Side-chain swaps in a minibinder against a dTTP/UTP pyrophosphatase

An arginine on a loop of the dTTP/UTP pyrophosphatase from Paramagnetospirillum magneticum met both helices of a 66-residue minibinder. The site around it combined further arginines with a nonpolar patch of leucine, proline and valine. All structures and outcomes here were computed predictions, untested by experiment.

Target sequence: MAVLVLASASPRRLDLLRQIAIMPGLVDPAHVDETPLKGELPVPHARRLAEAKALAVAGRHPGAFVLAADTVVACGRRILPKAEDEATARQCLELLSGRRHRVVGGICLIAPDGRIGRRTVTTSVTFKRLSHAEMAAYAASGEWDGKAGGYAIQGLAARYVRDIQGSYSNIVGLSLFETAQLLDGFGFAP

Starting binder: NKEAEKERRYIRDGIKEFPEDLRIYVEYLRKEGYSEEDIEEARQLAREYHEEFLRENREILRRLLQ

This is the structural model for those sequences.
């Protein structure tokens, strides 16, 4: 049976796949420019990046299944950055506080024979209004580090999430339902 | 007040800019060699997202159109 290559460095995506007994034979992160194009909306962006990552990695692994993903946190037309410092994380929290936002997952699976499967998954998340003290406490926690939108649902931020409509695993980093559907449809056997 | 006015401008600008932003995005995809089928799917996803943006800002939109 052909090997599954996970084209992501995210330990959360690897852990998610393990939850449903899918063990990639190899992890080979893609390195693509993730800068949004001018005027690019969140769903088109997530779709484009997931495919770009899958294509970049598939060229290195003939005969493999290649799974790539991209996660975008969006508030309206605004694509929120991946937080790499405390100031960015606080800016994200200020924008998300008391609002509904979207977590958009792009998924791309390339089969050994070159077939390409694509999915975009949108999950709606509502935050309570955060006090200044709550924002300061979360920023001090460091849990935002490397997270799109400046927060991790699997941690302290869970207490600020009032409502989720859609896939929880998509918020973590990978919709397991859509991923399983793609793998099954392309004949991948774990 | 100032913050509400900024948000209304943001929404208005997003509405005005969407047709041109979509055109530029489609041109980019075509230049990169995406099939017309893939481009149409991407266009539809962008439109769906924009329509949800409009729905979420319905009350503000009514005030802008008065």
């Amino acid at each position: 049976m052909a090997v599954l290559v996970l084209a992501s460095a995210s330990p959360r995506r690897l852990d998610l796949l393990r939850q449903i007994a899918i063990m990639p034979g190899l992890v080979d992160p893609a390195h693509v420019d993730e800068t949004p194009l001018k005027g690019e909306l969140p769903v088109p962006h997530a779709r484009r990046l997931a495919e770009a990552k899958a294509l970049a990695v598939a060229g290195r692994h003939p005969g493999a299944f290649v799974l790539a993903a991209d996660t975008v946190v969006a508030c309206g037309r605004r694509i929120l950055p991946k937080a790499e410092d405390e100031a960015t994380a606080r800016q994200c929290l200020e924008l998300l506080s008391g609002r509904r936002h979207r977590v958009v997952g792009g998924i791309c699976l390339i089969a050994p024979d070159g077939r390409i499967g694509r999915r975009t998954v949108t999950t709606s998340v509502t935050f309570k209004r955060l006090s200044h003290a709550e924002m300061a406490a979360y920023a001090a926690s460091g849990e935002w580090d490397g997270k799109a939108g400046g927060y991790a649902i699997q941690g302290l931020a869970a207490r600020y999430v009032r409502d989720i409509q859609g896939s929880y695993s998509n918020i973590v980093g990978l919709s397991l339902f859509e991923t399983a559907q793609l793998l099954d449809g392309f004949g991948f056997a774990p | 007040n100032k913050e509400a006015e900024k948000e209304r401008r943001y929404i208005r600008d997003g509405i005005k800019e969407f047709p041109e932003d979509l055109r530029i995005y489609v041109e980019y995809l075509r230049k990169e060699g995406y099939s017309e089928e893939d481009i149409e799917e991407a266009r539809q996803l962008a439109r769906e997202y924009h329509e949800e943006f409009l729905r979420e800002n319905r009350e503000i939109l009514r005030r802008l159109l008065q």

Each design was made from the incumbent, the best binder so far. Swapped residues always belong to the binder, and the partners they touched to the target.

The first design changed Glu7, which formed salt bridges with target Arg78 and Arg99, to Tyr. Bearing this swap, the binder was predicted to bind far less strongly. It could not be placed reliably, perhaps because the starting interface had too little support elsewhere to spare those bridges.

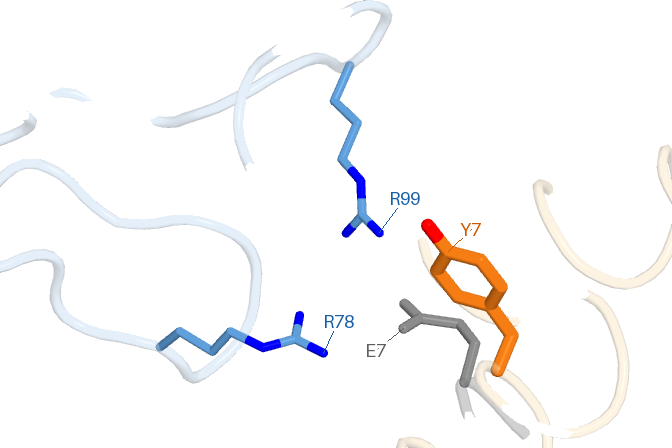
Glu7 to Tyr overlaid on the earlier pose near Arg78 and Arg99, with the old side chain gray, the new one orange and target residues blue. These views use one predicted model apiece and draw its polar contacts as dashes; the text counts only contacts that most of the models share.

The next design combined Glu7 to Tyr with Asp21 to Met and Tyr25 to Leu. Asp21 had touched target Gly39 and paired with Arg77, the loop arginine, while Tyr25 lay against Leu37, Glu40 and Pro44. The swaps rendered the binder far less potent in the prediction. No dependable pose emerged to show which was responsible.

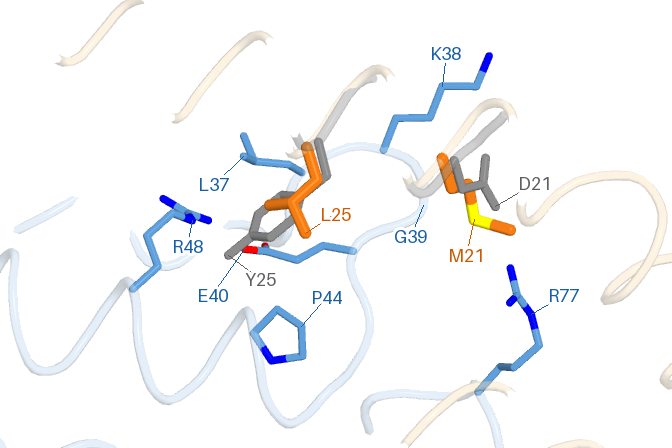
Tyr25 to Leu and Asp21 to Met, overlaid on the earlier pose near target Leu37, Gly39, Pro44 and Arg77.

Tyr25 to Leu was then tried alone, removing the ring and a hydrogen bond to the backbone of target Pro44. In the modelled complex this was a strongly affinity-enhancing change, and the design became the incumbent. Leu25 still rested on Pro44, binder Tyr28 and Leu29 gained contact with target Arg48, and the backbone of binder Gly14 bonded to Arg77. The smaller side chain probably let the helix settle better, outweighing some lost polar contacts.

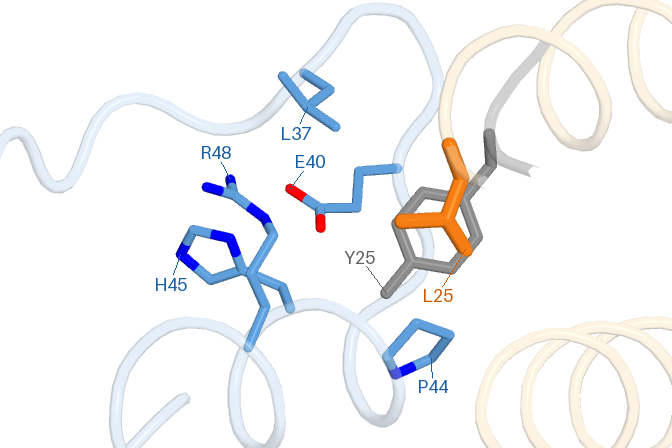
Tyr25 to Leu beside target Leu37, Glu40, Pro44 and Arg48.

Asp38 to Glu, Ala46 to Met and His50 to Gln came together. Asp38 had bridged target Arg47 and Arg118 close to Glu51, Ala46 had grazed Leu41 and Pro44, and His50 had bonded to Arg77. With these swaps, the binder was expected to bind far more weakly. Met46 added packing and Gln50 kept the bond, but Glu38 lost the bridges while staying near the like charge of Glu51, a plausible cost. Binder Leu25 also left Pro44.

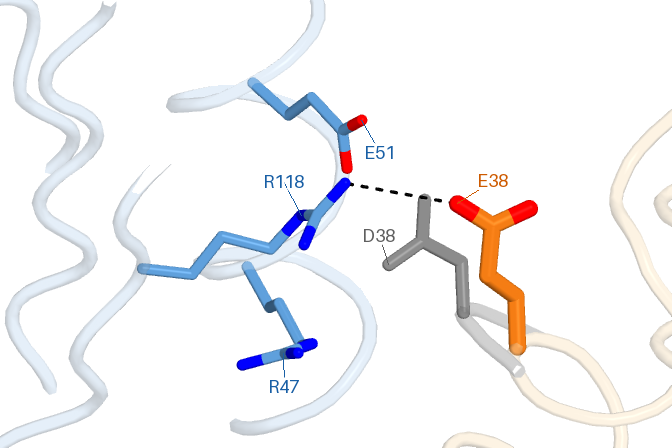
Asp38 to Glu among target Arg47, Glu51 and Arg118.

Another design changed Gly14 to Val, Tyr28 to Leu and Glu52 to Asp. Gly14 had bonded to target Arg77, Tyr28 had covered Leu37 and Arg48, and Glu52 had paired with Arg102. The combination made predicted binding much weaker. The pose was uncertain, so crowding by valine or the shorter reach of the other two remained guesses.

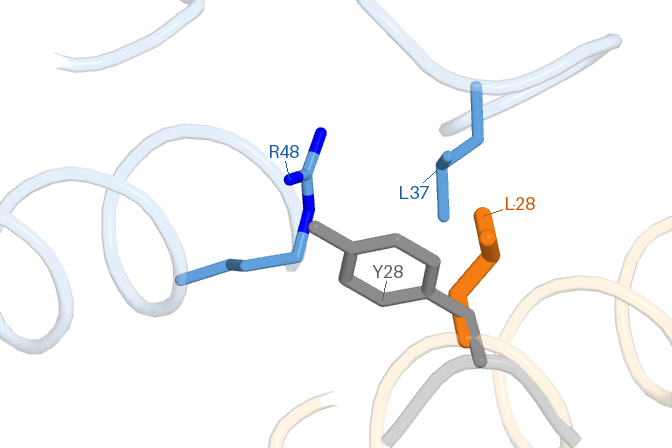
Tyr28 to Leu, overlaid on the earlier pose near target Leu37 and Arg48.

Phe18, which lay against target Leu41, was changed to Arg. For the computed complex, this was a sharply affinity-reducing swap. No trustworthy placement remained, and a charged group was presumably a poor substitute for a ring covering leucine.

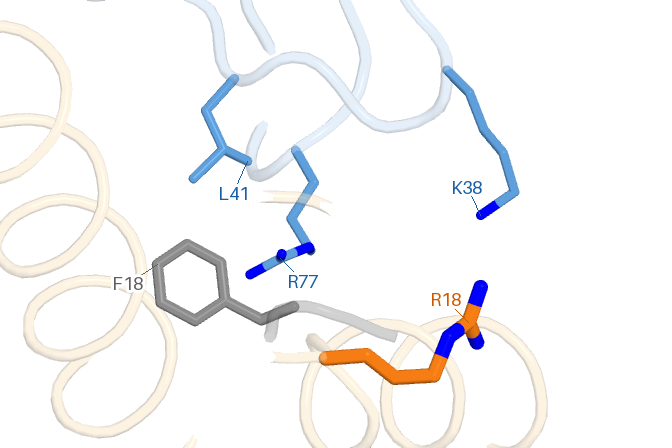
Phe18 to Arg, overlaid on the earlier pose near target Lys38, Leu41 and Arg77.

Tyr49 to Leu replaced a residue that spanned target Leu41, Pro42, Val43, Gly76 and Arg102 and hydrogen-bonded to the Gly76 backbone. Carrying leucine there, the binder was predicted to hold far less tightly. Its position became uncertain, probably because leucine offered neither the broad ring nor the hydroxyl.

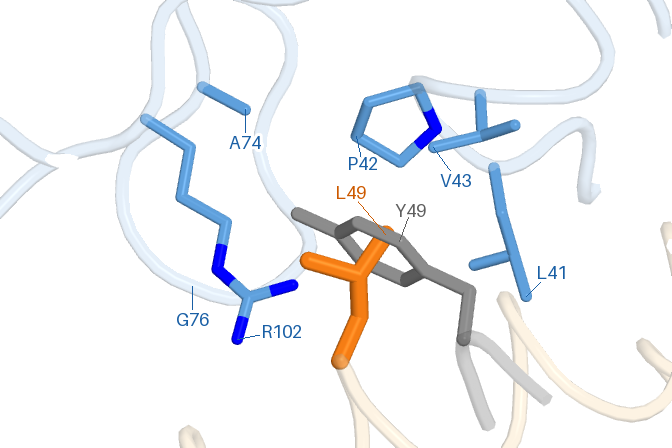
Tyr49 to Leu beside target Leu41, Pro42, Val43, Gly76 and Arg102.

Tyr28 to Asp and Tyr34 to Lys replaced one ring lying on target Leu37 and Arg48 and another on Glu51. The pair left the binder far less potent in the model, with no reliable pose. Although each new charge was opposite to a nearby target charge, that apparently did not make up for the aromatic packing.

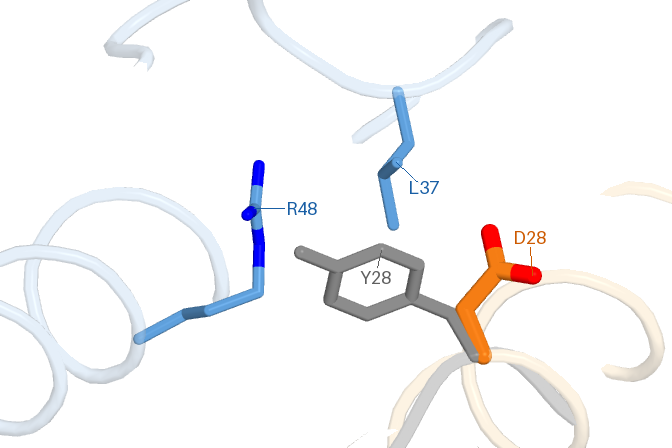
Tyr28 to Asp, overlaid on the earlier pose near target Leu37 and Arg48.

Next came Glu41 to Asn, Phe53 to Val and Glu56 to Gln. Glu41 had paired with target Arg47, Phe53 had leaned on Gly76 and Arg77, and Glu56 had bridged Arg100 and Arg102. Together they greatly reduced the computed affinity. The binding arrangement was unresolved, but neutralizing acids that faced arginines was a likely contributor.

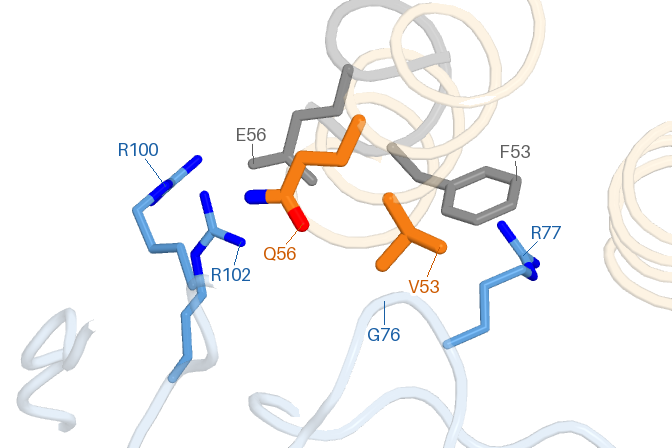
Glu56 to Gln and Phe53 to Val, overlaid on the earlier pose near target Gly76, Arg77, Arg100 and Arg102.

Asp38 to Asn was paired with Ala42 to Tyr. Asp38 had sat among target Arg47, Arg118 and Glu51, while Ala42 scarcely reached Pro44 and Arg47. Bearing both swaps, the binder was predicted to bind more strongly and became the incumbent. Asn38 hydrogen-bonded to Arg47 and Glu51. Tyr42 lay along Pro44, Arg47 and Arg48, bonding to the backbone of both arginines and to Glu51. Filling spare room and relieving charge repulsion may both have helped, though neither swap was tested alone.

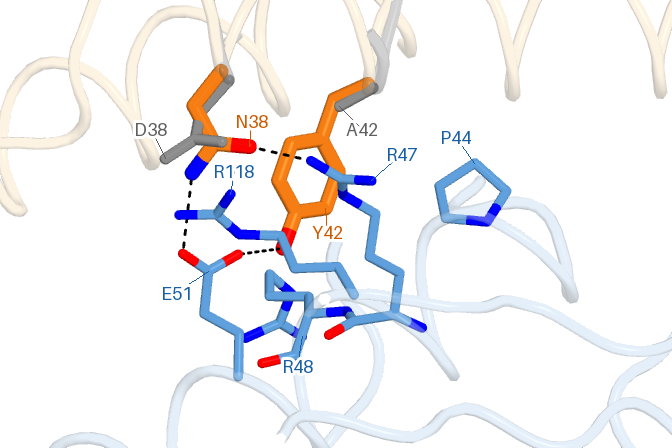
Asp38 to Asn and Ala42 to Tyr among target Pro44, Arg47, Arg48, Glu51 and Arg118.

Tyr34, resting on target Glu51 from the binder's loop, was changed to Phe. This rendered the binder neither noticeably more nor less potent in the prediction, and was not kept. Phe34 made the same contact, suggesting that the hydroxyl mattered little.

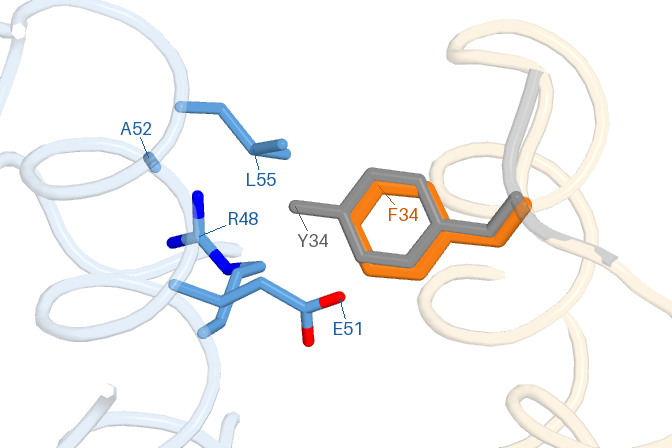
Tyr34 to Phe beside target Arg48, Glu51, Ala52 and Leu55.

Asp21 to Glu, Asn38 to Met and Glu56 to Lys followed. Asp21 had paired with target Lys38, Asn38 had bonded to Arg47 and Glu51, and Glu56 had bridged Arg100 and Arg102. In the modelled complex, the set was affinity-reducing. Glu21 switched its bridge to Arg77, Met38 lost the hydrogen bonds, and Lys56 put a positive charge beside arginines. The latter two changes seemed the likelier costs.

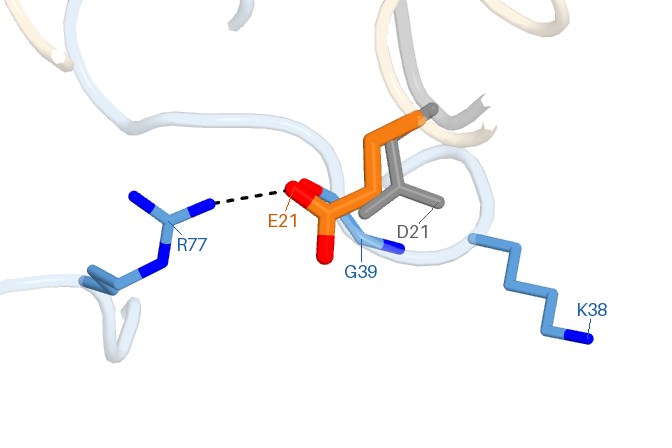
Asp21 to Glu near target Lys38, Gly39 and Arg77.

Ile24, which touched target Lys38, was changed to Lys. With this swap, the binder was expected to bind about as strongly, and the incumbent stayed. Lys24 found no lasting partner, so the original contact probably contributed little.

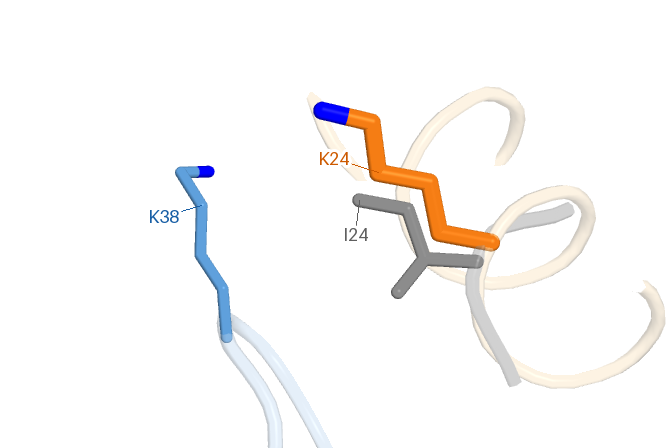
Ile24 to Lys beside target Lys38.

Tyr10 to Phe came with Tyr42 to Arg. Tyr10 had touched target Arg77 and Arg78 and bonded to the backbone of Cys75 and Arg77, while Tyr42 had lain along Pro44, Arg47 and Arg48. The swaps made the binder far less potent by prediction. It adopted a different pose, with Phe10 on target Gly185 and Arg42 by Ala58 and Pro62. Lost hydrogen bonds or repulsion between arginines could have displaced it.

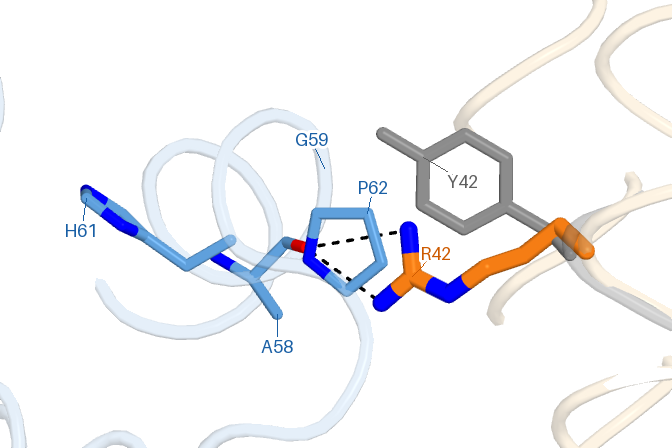
Tyr42 to Arg near target Ala58 and Pro62, with the old binder laid onto the new pose.

Leu45 to Glu and His50 to Arg altered residues that had touched target Val43 and bonded to Arg77, respectively. For the complex, the change lowered computed affinity. Glu45 gained a salt bridge to Arg47 and a hydrogen bond to Thr120, but Arg50 only brushed Leu41, and binder Gly14 also lost its bond to Arg77. Loosening the hold on that arginine may have outweighed the gains.

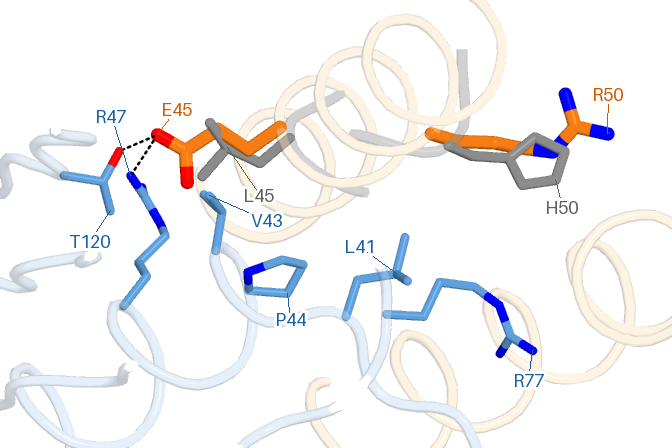
Leu45 to Glu and His50 to Arg near target Leu41, Val43, Arg47, Arg77 and Thr120.

Leu25 to Lys and Tyr49 to Ser replaced the leucine on target Pro44 and the ring stretching from Leu41 to Gly76. Bearing these swaps, the binder was predicted to bind far less strongly. Lys25 turned to Leu37, Glu40 and the Lys38 backbone, and Ser49 reached only Leu41. As with leucine at position 49, losing the ring's coverage was a likely cause.

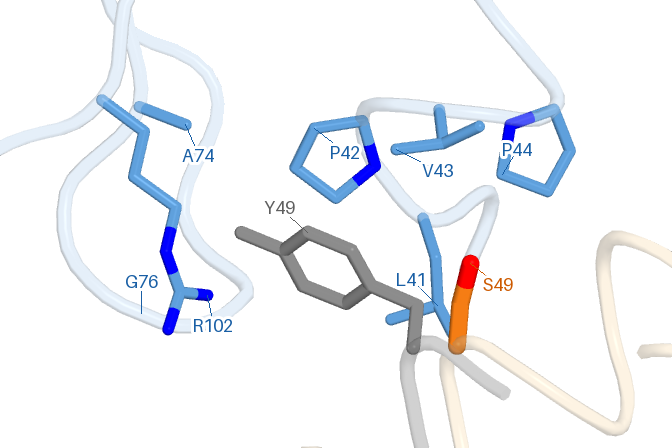
Tyr49 to Ser beside target Leu41, Pro42, Val43, Gly76 and Arg102.

Glu7 to Tyr was combined with Gly14 to Ala and Phe53 to Ile. Glu7 had paired with target Arg78, Gly14 had bonded to Arg77, and Phe53 had leaned on Gly76 and Arg77. The swaps rendered the binder more potent in the prediction, and it became the incumbent. Ala14 now pressed against Arg77, Ile53 kept the old partners, and Tyr7 made no steady contact. Alanine's added packing and preference for helices may have helped, but no swap could be credited separately.

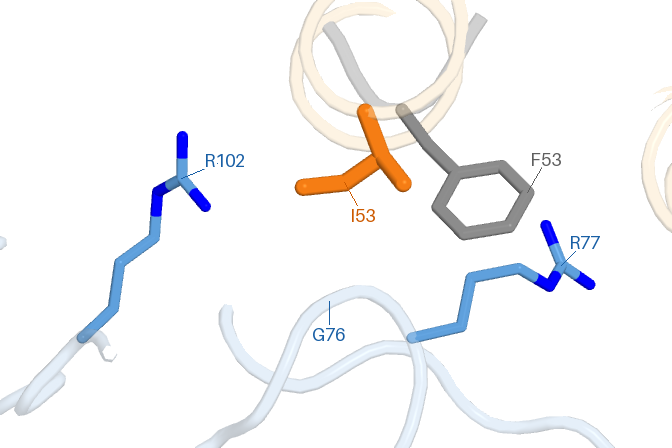
Phe53 to Ile beside target Gly76, Arg77 and Arg102.

That design was the best overall, with predicted binding far stronger than at the start. It carried Glu7 to Tyr, Gly14 to Ala, Tyr25 to Leu, Asp38 to Asn, Ala42 to Tyr and Phe53 to Ile.

Final binder: NKEAEKYRRYIRDAIKEFPEDLRILVEYLRKEGYSEENIEEYRQLAREYHEEILRENREILRRLLQ

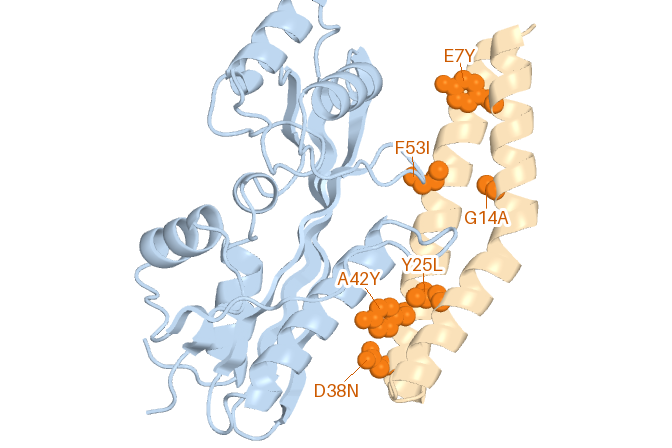
The final complex, with the target pale blue, the binder pale orange and side chains that differ from the start as orange spheres.

The predictions favored covering the target's nonpolar patch, Leu41 to Pro44, with binder Phe18, Tyr49 and leucine rather than tyrosine at 25. Along target Arg47, Arg48 and Glu51, they favored binder Tyr42 together with a neutral, hydrogen-bonding Asn38, flanked by rings at 28 and 34. Target Arg77 was best served by binder Tyr10, Ala14, His50 and Ile53, and target Arg47, Arg100 and Arg102 by glutamates at binder positions 41, 52 and 56, although this evidence came from combined swaps. Position 24 tolerated lysine, while tyrosine at 7 was acceptable only alongside other changes. The predictions disfavored shrinking Tyr49, and disfavored designs that replaced interface rings with charges or set positive side chains against the target's arginines.